Designing a nanobody against an acylphosphatase

The target is an acylphosphatase from Paracoccaceae, or possibly one domain of it: MAAIIHERFVLSGDVGAPEFPAWIARHAARLGLQARMGPRSAGRLELTVGGPPDLVDAMELGCSLGPIGVWVETVDRESIGPEGARNVP

The starting binder is a 122-residue nanobody: QVQLVESGGGLVQAGGSLRLSCAASGRTSSIRQQGWFRQAPGKERDIVAAIRPGTDRLYYADSVKGRFTISRDNAKNTVYLQMNSLKPEDTAVYYCNALVYLGGNGPSRMSWGQGTQVTVSS

Backbone model:
Amino acid sequence: MAAIIHERFVLSGDVGAPEFPAWIARHAARLGLQARMGPRSAGRLELTVGGPPDLVDAMELGCSLGPIGVWVETVDRESIGPEGARNVP
Amino acid sequence: QVQLVESGGGLVQAGGSLRLSCAASGRTSSIRQQGWFRQAPGKERDIVAAIRPGTDRLYYADSVKGRFTISRDNAKNTVYLQMNSLKPEDTAVYYCNALVYLGGNGPSRMSWGQGTQVTVSS
């Protein structure tokens, strides 16, 4: 039985473009995943992603692409517990 | 560092088959995930398939499920994309990429190939 996993992605590089969060949201939606945007700056973007492991892997690979004007140099990911994944407003 | 080289693209009639290869060299033991993307004329580059070396974890975009197969030859550090029942809509530049650990189990760097053209004529 495949589990739902929750992970935090940290994208580093030239990632401050204002259209990048919307691009990420579209990519997550195409995969059927939930993604929640975290802190962002010109050089760093954090997000949390929840879903089946295979799709979370595909999401990570897709985030490295980005739209025109975005350059993702590195991706870091870490598993987060249920408390982190339930970070609801 | 990891270098990726795609090959196997070309012109094929609709219904035909092609096999793309993505040969990796360099720090290949540090590769943790590989995939294929494609970019059709006037479209954004989009994920086609992905594989995590050493596991059963695979992903296929809905538009290619049942027609395309991603696989990896671990000894050759080469990822393949077998493309069957090709349609004109599959016409695109196909890129492979890899997530490569920088120095351990921390952050990974993206590595991209140069791309290979696939043209499917009706």

The site spans helical target residues around Trp23 to Leu31 and Pro53 to Ser64, the loop residue Leu65, and a strand from Val72 to Arg77. Numbering runs sequentially along each chain, not by an antibody scheme. All structures and outcomes here are model predictions, so experiments could show different binding effects. Each trial is compared with the reference, the best design so far.

Trial 1. Problem: Binder Gly106, in the CDR3 loop, grazes target Asp76. What follows from changing glycine 106 to threonine? Solution: The modelled interface deteriorates, and the binder cannot be placed reliably. The loop may need glycine's flexibility or small size.

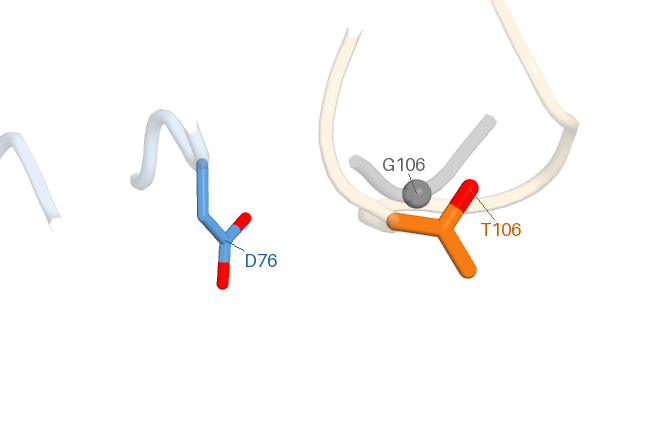
Glycine 106 to threonine near target Asp76, with the old side chain gray, the new one orange and target residues blue. These views use one predicted model apiece and draw its polar contacts as dashes; only those that persist from model to model count as bonds in the text.

Trial 2. Problem: In CDR1, binder Gln33 hydrogen-bonds to the backbone of target Asp57 and lies against target Leu61. In CDR2, Tyr59 rests on target Leu31, Leu55 and Ala58. How do glutamine 33 to asparagine and tyrosine 59 to lysine fare? Solution: The pair is far inferior by the score, with no dependable pose. Asparagine may fall short, or lysine may suit the hydrophobic patch poorly.

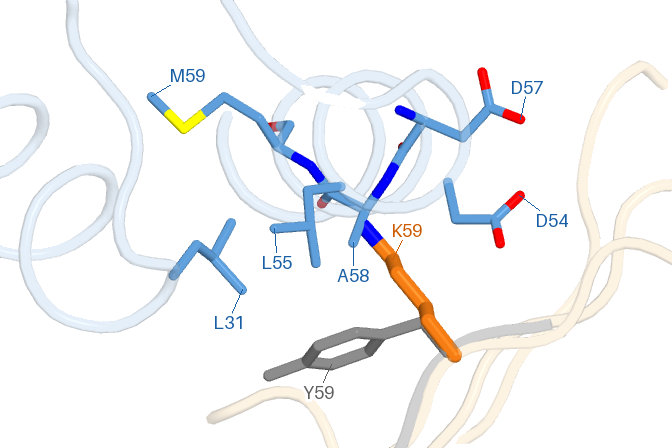
Tyrosine 59 to lysine, laid onto the earlier pose, with target Leu31, Leu55 and Ala58.

Trial 3. Problem: In CDR2, binder Arg52 forms a salt bridge with target Asp57 near the similarly charged target Arg77, while Leu58 brushes target Asp54. What about arginine 52 to lysine with leucine 58 to tyrosine? Solution: This variant is much less likely to bind, by the model, and its placement is uncertain. Lysine may lack arginine's hydrogen-bonding geometry, though the tyrosine could also be responsible.

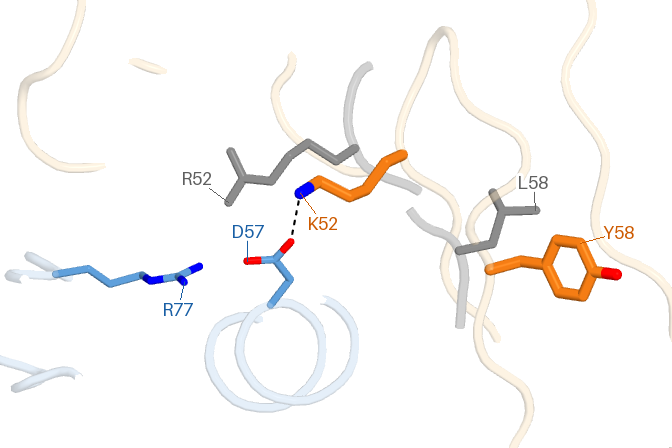
Arginine 52 to lysine and leucine 58 to tyrosine, with target Asp57 and Arg77.

Trial 4. Problem: What if the same binder salt-bridge partner of target Asp57 changes alone, arginine 52 to tyrosine? Solution: The replacement is predicted to destabilize the complex, and no clear pose emerges. Losing the salt bridge probably outweighs any relief from repulsion by target Arg77.

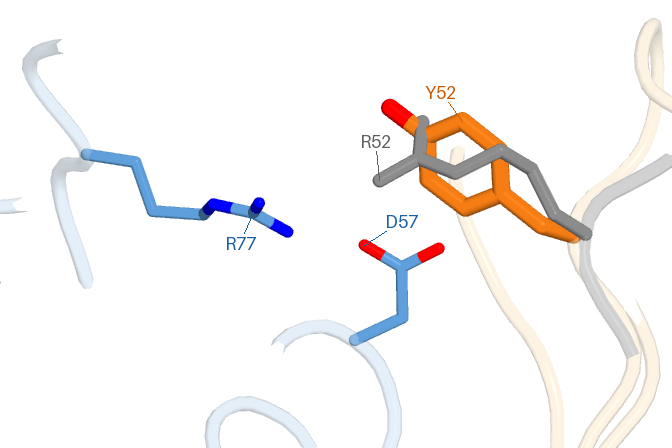
Arginine 52 to tyrosine, with target Asp57 and Arg77.

Trial 5. Problem: Binder Arg57, in CDR2, hydrogen-bonds to the backbone of target Pro53 and forms salt bridges with target Asp54 and Asp57, close to target Arg77. What does arginine 57 to lysine do? Solution: It is inferior by the score. The charge is retained, and without a trustworthy pose the contacts cannot explain the loss.

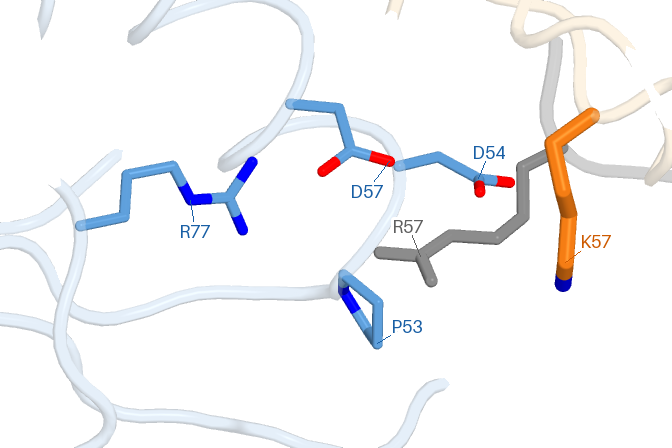
Arginine 57 to lysine, with target Pro53, Asp54, Asp57 and Arg77.

Trial 6. Problem: Binder Leu58 skims target Asp54, and CDR3's Leu102 skims target Thr74. How do leucine 58 to isoleucine and leucine 102 to isoleucine compare? Solution: The modelled interface holds about level, so neither is kept. Ile102 settles against target Thr74 while Ile58 makes no consistent contact, suggesting minor adjustments at the rim.

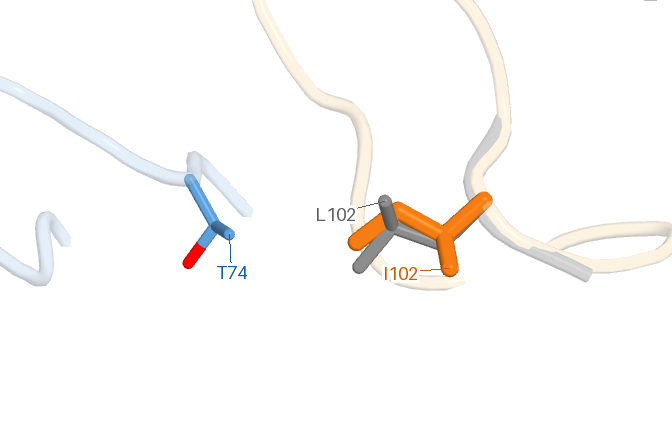
Leucine 102 to isoleucine beside target Thr74.

Trial 7. Problem: Binder Arg109, in CDR3, forms a salt bridge with target Glu73. What is the effect of arginine 109 to phenylalanine? Solution: Binding becomes less likely, by the model, and the pose is unresolved. An uncharged ring presumably cannot make up for the lost charge pair.

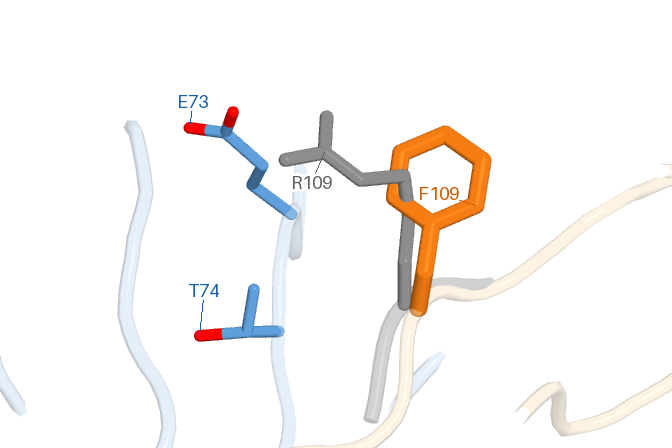
Arginine 109 to phenylalanine, with target Glu73 and Thr74.

Trial 8. Problem: Binder Gln33 meets target Asp57 and Leu61, while CDR3's Ser108 makes a backbone-to-backbone hydrogen bond with target Val75. What comes of glutamine 33 to arginine with serine 108 to tyrosine? Solution: The modelled interface deteriorates sharply, leaving no credible pose. Either large side chain might crowd the site.

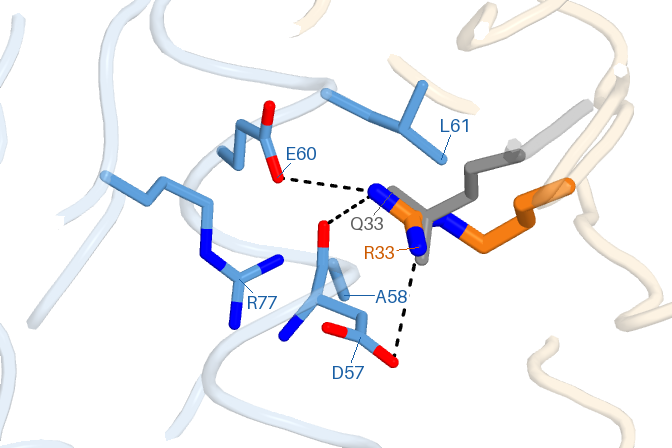
Glutamine 33 to arginine, with target Asp57, Glu60, Leu61 and Arg77.

Trial 9. Problem: In CDR3, binder Leu99 sits against target Glu60 and Leu61, and Ser108 pairs with target Val75. How do leucine 99 to isoleucine and serine 108 to lysine perform? Solution: Together they are predicted to destabilize the complex, and the binding position is uncertain. Isoleucine's branching could disturb packing, or lysine could be repelled by target Arg77.

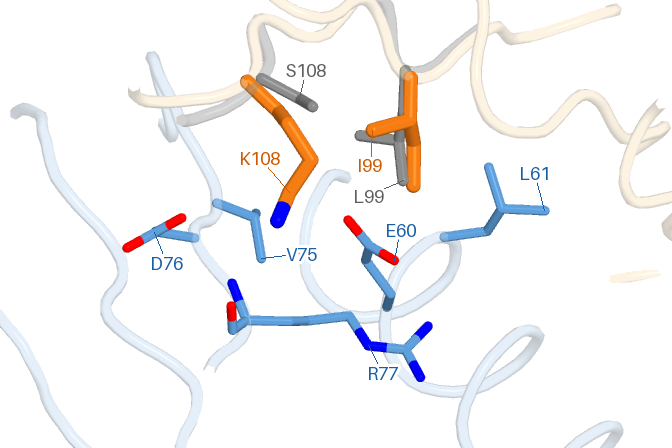
Serine 108 to lysine and leucine 99 to isoleucine, with target Glu60, Leu61, Val75 and Arg77.

Trial 10. Problem: Binder Gln33 offers a hydrogen bond to target Asp57's backbone and contact with target Leu61. What happens with glutamine 33 to leucine? Solution: The modelled interface improves, and this becomes the reference. Leu33 nestles against both target residues without the hydrogen bond, and binder Arg57 loses its bond to target Pro53. A medium-sized hydrophobic side chain apparently suits the surface around target Leu61 better.

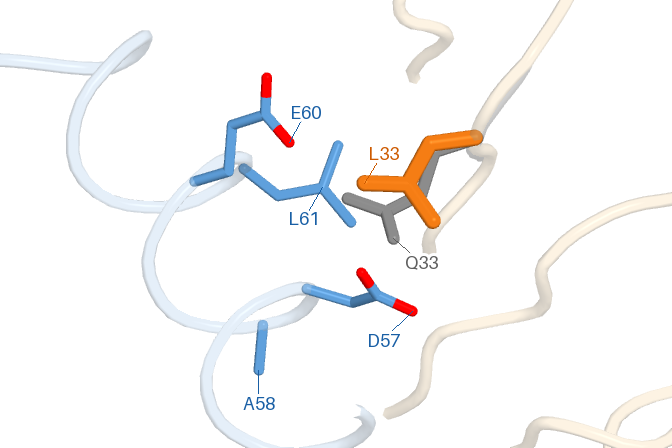
Glutamine 33 to leucine, with target Asp57, Ala58, Glu60 and Leu61.

Trial 11. Problem: Binder Arg32, in CDR1, forms a salt bridge with target Glu60 near target Arg77. Binder Leu58 and Gly106 graze target Asp54 and Asp76, respectively. What about arginine 32 to histidine, leucine 58 to isoleucine and glycine 106 to phenylalanine? Solution: The trio is inferior by the score. His32 and Ile58 make only light contact and Phe106 nothing lasting, although binder Arg52 gains a salt bridge with target Glu60. Given trial 1, losing glycine is a plausible but unproven cause.

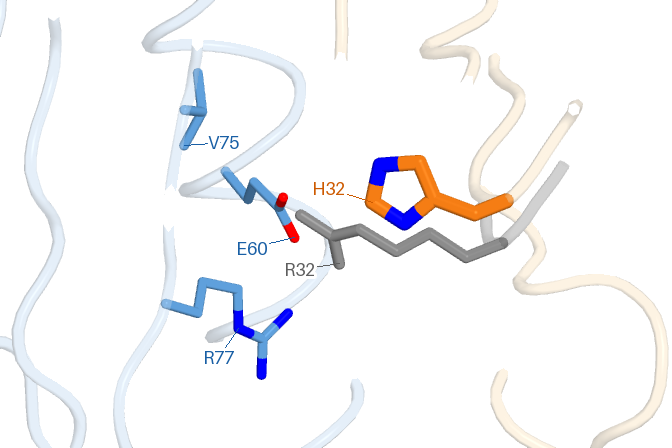
Arginine 32 to histidine, with target Glu60, Val75 and Arg77.

Trial 12. Problem: Binder Arg57 now leans on target Pro53 and Asp54 and keeps its salt bridge with target Asp57. What does arginine 57 to isoleucine do? Solution: Predicted stability is essentially unchanged, and the reference stays. Ile57 only brushes target Asp54, but binder Leu58 now rests on that aspartate, and binder Arg52 forms a salt bridge with it while escaping target Arg77. These neighbors may compensate.

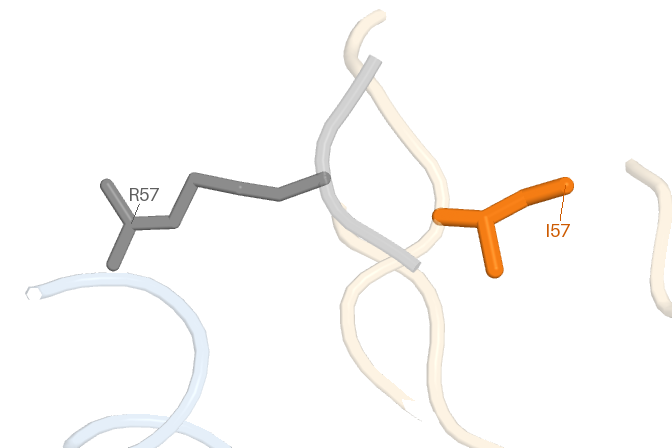
Arginine 57 to isoleucine, with the old binder laid onto the new pose and no target residue close enough to draw.

Trial 13. Problem: Binder Arg57 pairs with target Asp57, Leu99 contacts target Glu60, Leu61 and Val75, and Leu102 skims target Thr74. How do arginine 57 to lysine, leucine 99 to methionine and leucine 102 to tyrosine fare? Solution: The model rates binding far less likely and finds no reliable pose. Lys57 echoes trial 5, but the other replacements may add to the loss.

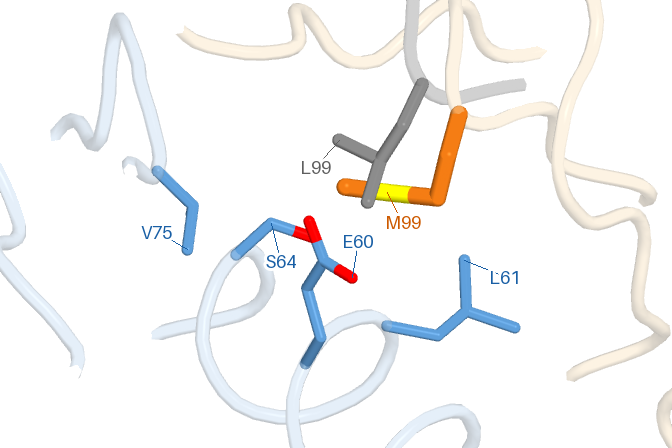
Leucine 99 to methionine, with target Glu60, Leu61, Ser64 and Val75.

Trial 14. Problem: Binder Leu58 lightly meets target Asp54, and CDR3's Met110 lies against target Leu61 and Ser64. What follows from leucine 58 to threonine with methionine 110 to proline? Solution: The pair is predicted to stabilize the complex, and both enter the reference. Thr58 stays marginal, Pro110 keeps the contact with target Ser64, and binder framework Ile47 gains one with target His27. Proline may stiffen the loop favorably, though neither replacement is tested alone.

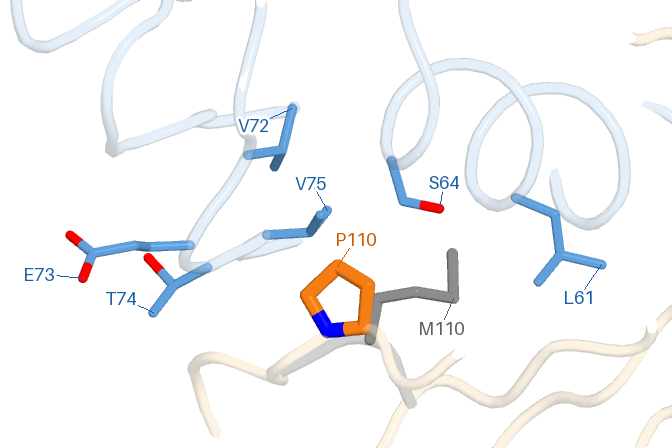
Methionine 110 to proline, with target Leu61, Ser64 and the strand from Val72 to Val75.

Trial 15. Problem: Binder Arg32 pairs with target Glu60, CDR2's Asp56 has no persistent partner, and Ser108 bonds to target Val75 through its backbone. What comes of arginine 32 to histidine, aspartate 56 to glycine and serine 108 to threonine? Solution: The result is superior by the score, and all three are carried forward. His32 hydrogen-bonds to target Glu60, Thr108 adds a second bond to target Val75's backbone, and Gly56 remains unpartnered. The extra bond or reduced repulsion from target Arg77 may help, but histidine also appears in trial 11's loss, so credit remains unassigned.

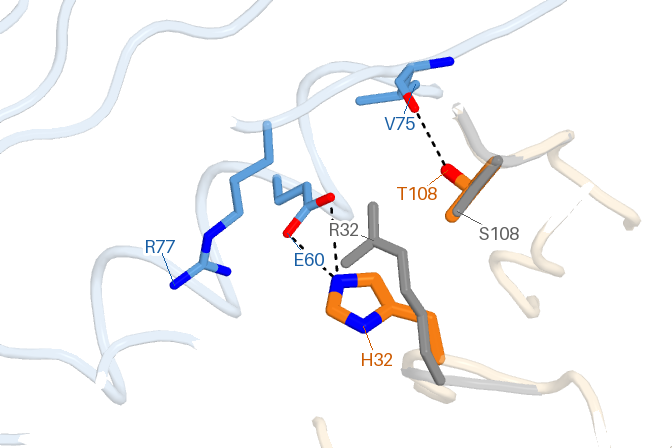
Serine 108 to threonine and arginine 32 to histidine, with target Glu60, Val75 and Arg77.

Trial 16. Problem: Binder Gln34, in CDR1, grazes target Leu61. What does glutamine 34 to methionine bring? Solution: The modelled interface is about as good as before, and the reference stands. Met34 is equally peripheral, which probably explains the tie.

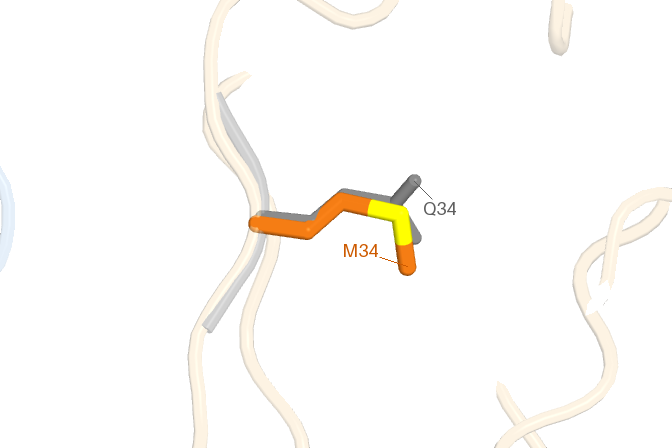
Glutamine 34 to methionine, with no target residue near enough to draw.

The best design comes from trial 15 and carries His32, Leu33, Gly56, Thr58, Thr108 and Pro110. It is far superior to the start by the score, though confidence in its predicted interface is only moderate.

Its sequence is: QVQLVESGGGLVQAGGSLRLSCAASGRTSSIHLQGWFRQAPGKERDIVAAIRPGTGRTYYADSVKGRFTISRDNAKNTVYLQMNSLKPEDTAVYYCNALVYLGGNGPTRPSWGQGTQVTVSS

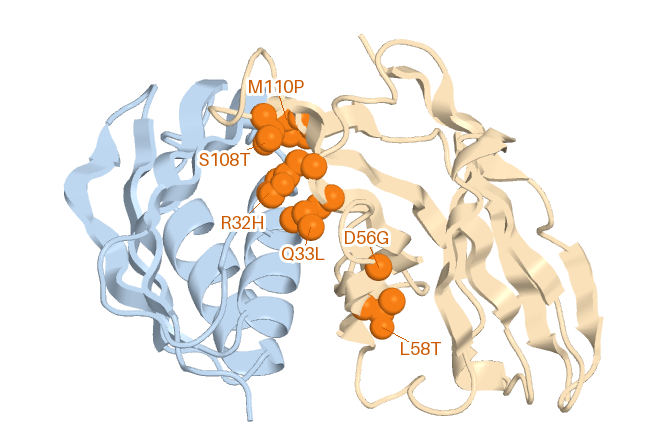
The whole final complex, with the target pale blue, the binder pale orange and side chains that differ from the start as orange spheres.

For this target, the predictions favor hydrophobic cover over the helical face. Binder Leu33, Phe37, Ile47 and Leu99 surround target Leu61, Tyr59 covers target Leu31, Leu55 and Ala58, and Trp112 meets target Leu65. Around that core, they favor binder arginines at 52 and 109, facing target Asp57 and Glu73, while binder arginine 57 can give way to isoleucine. The best design also pairs binder Glu44 and Asp46 with target Arg26 and Arg30, has hydrogen-bonding side chains at binder positions 32 and 108 for target Glu60 and Val75, and sets Pro110 against target Ser64.

The predictions argue against replacing binder Gly106, putting aromatic rings at 52 or 109, or using lysine at 57. Long or bulky residues at 108, asparagine or arginine at 33, lysine at 52 or 59, and substitutes for Leu99 also look unfavorable, although these appear only in combinations.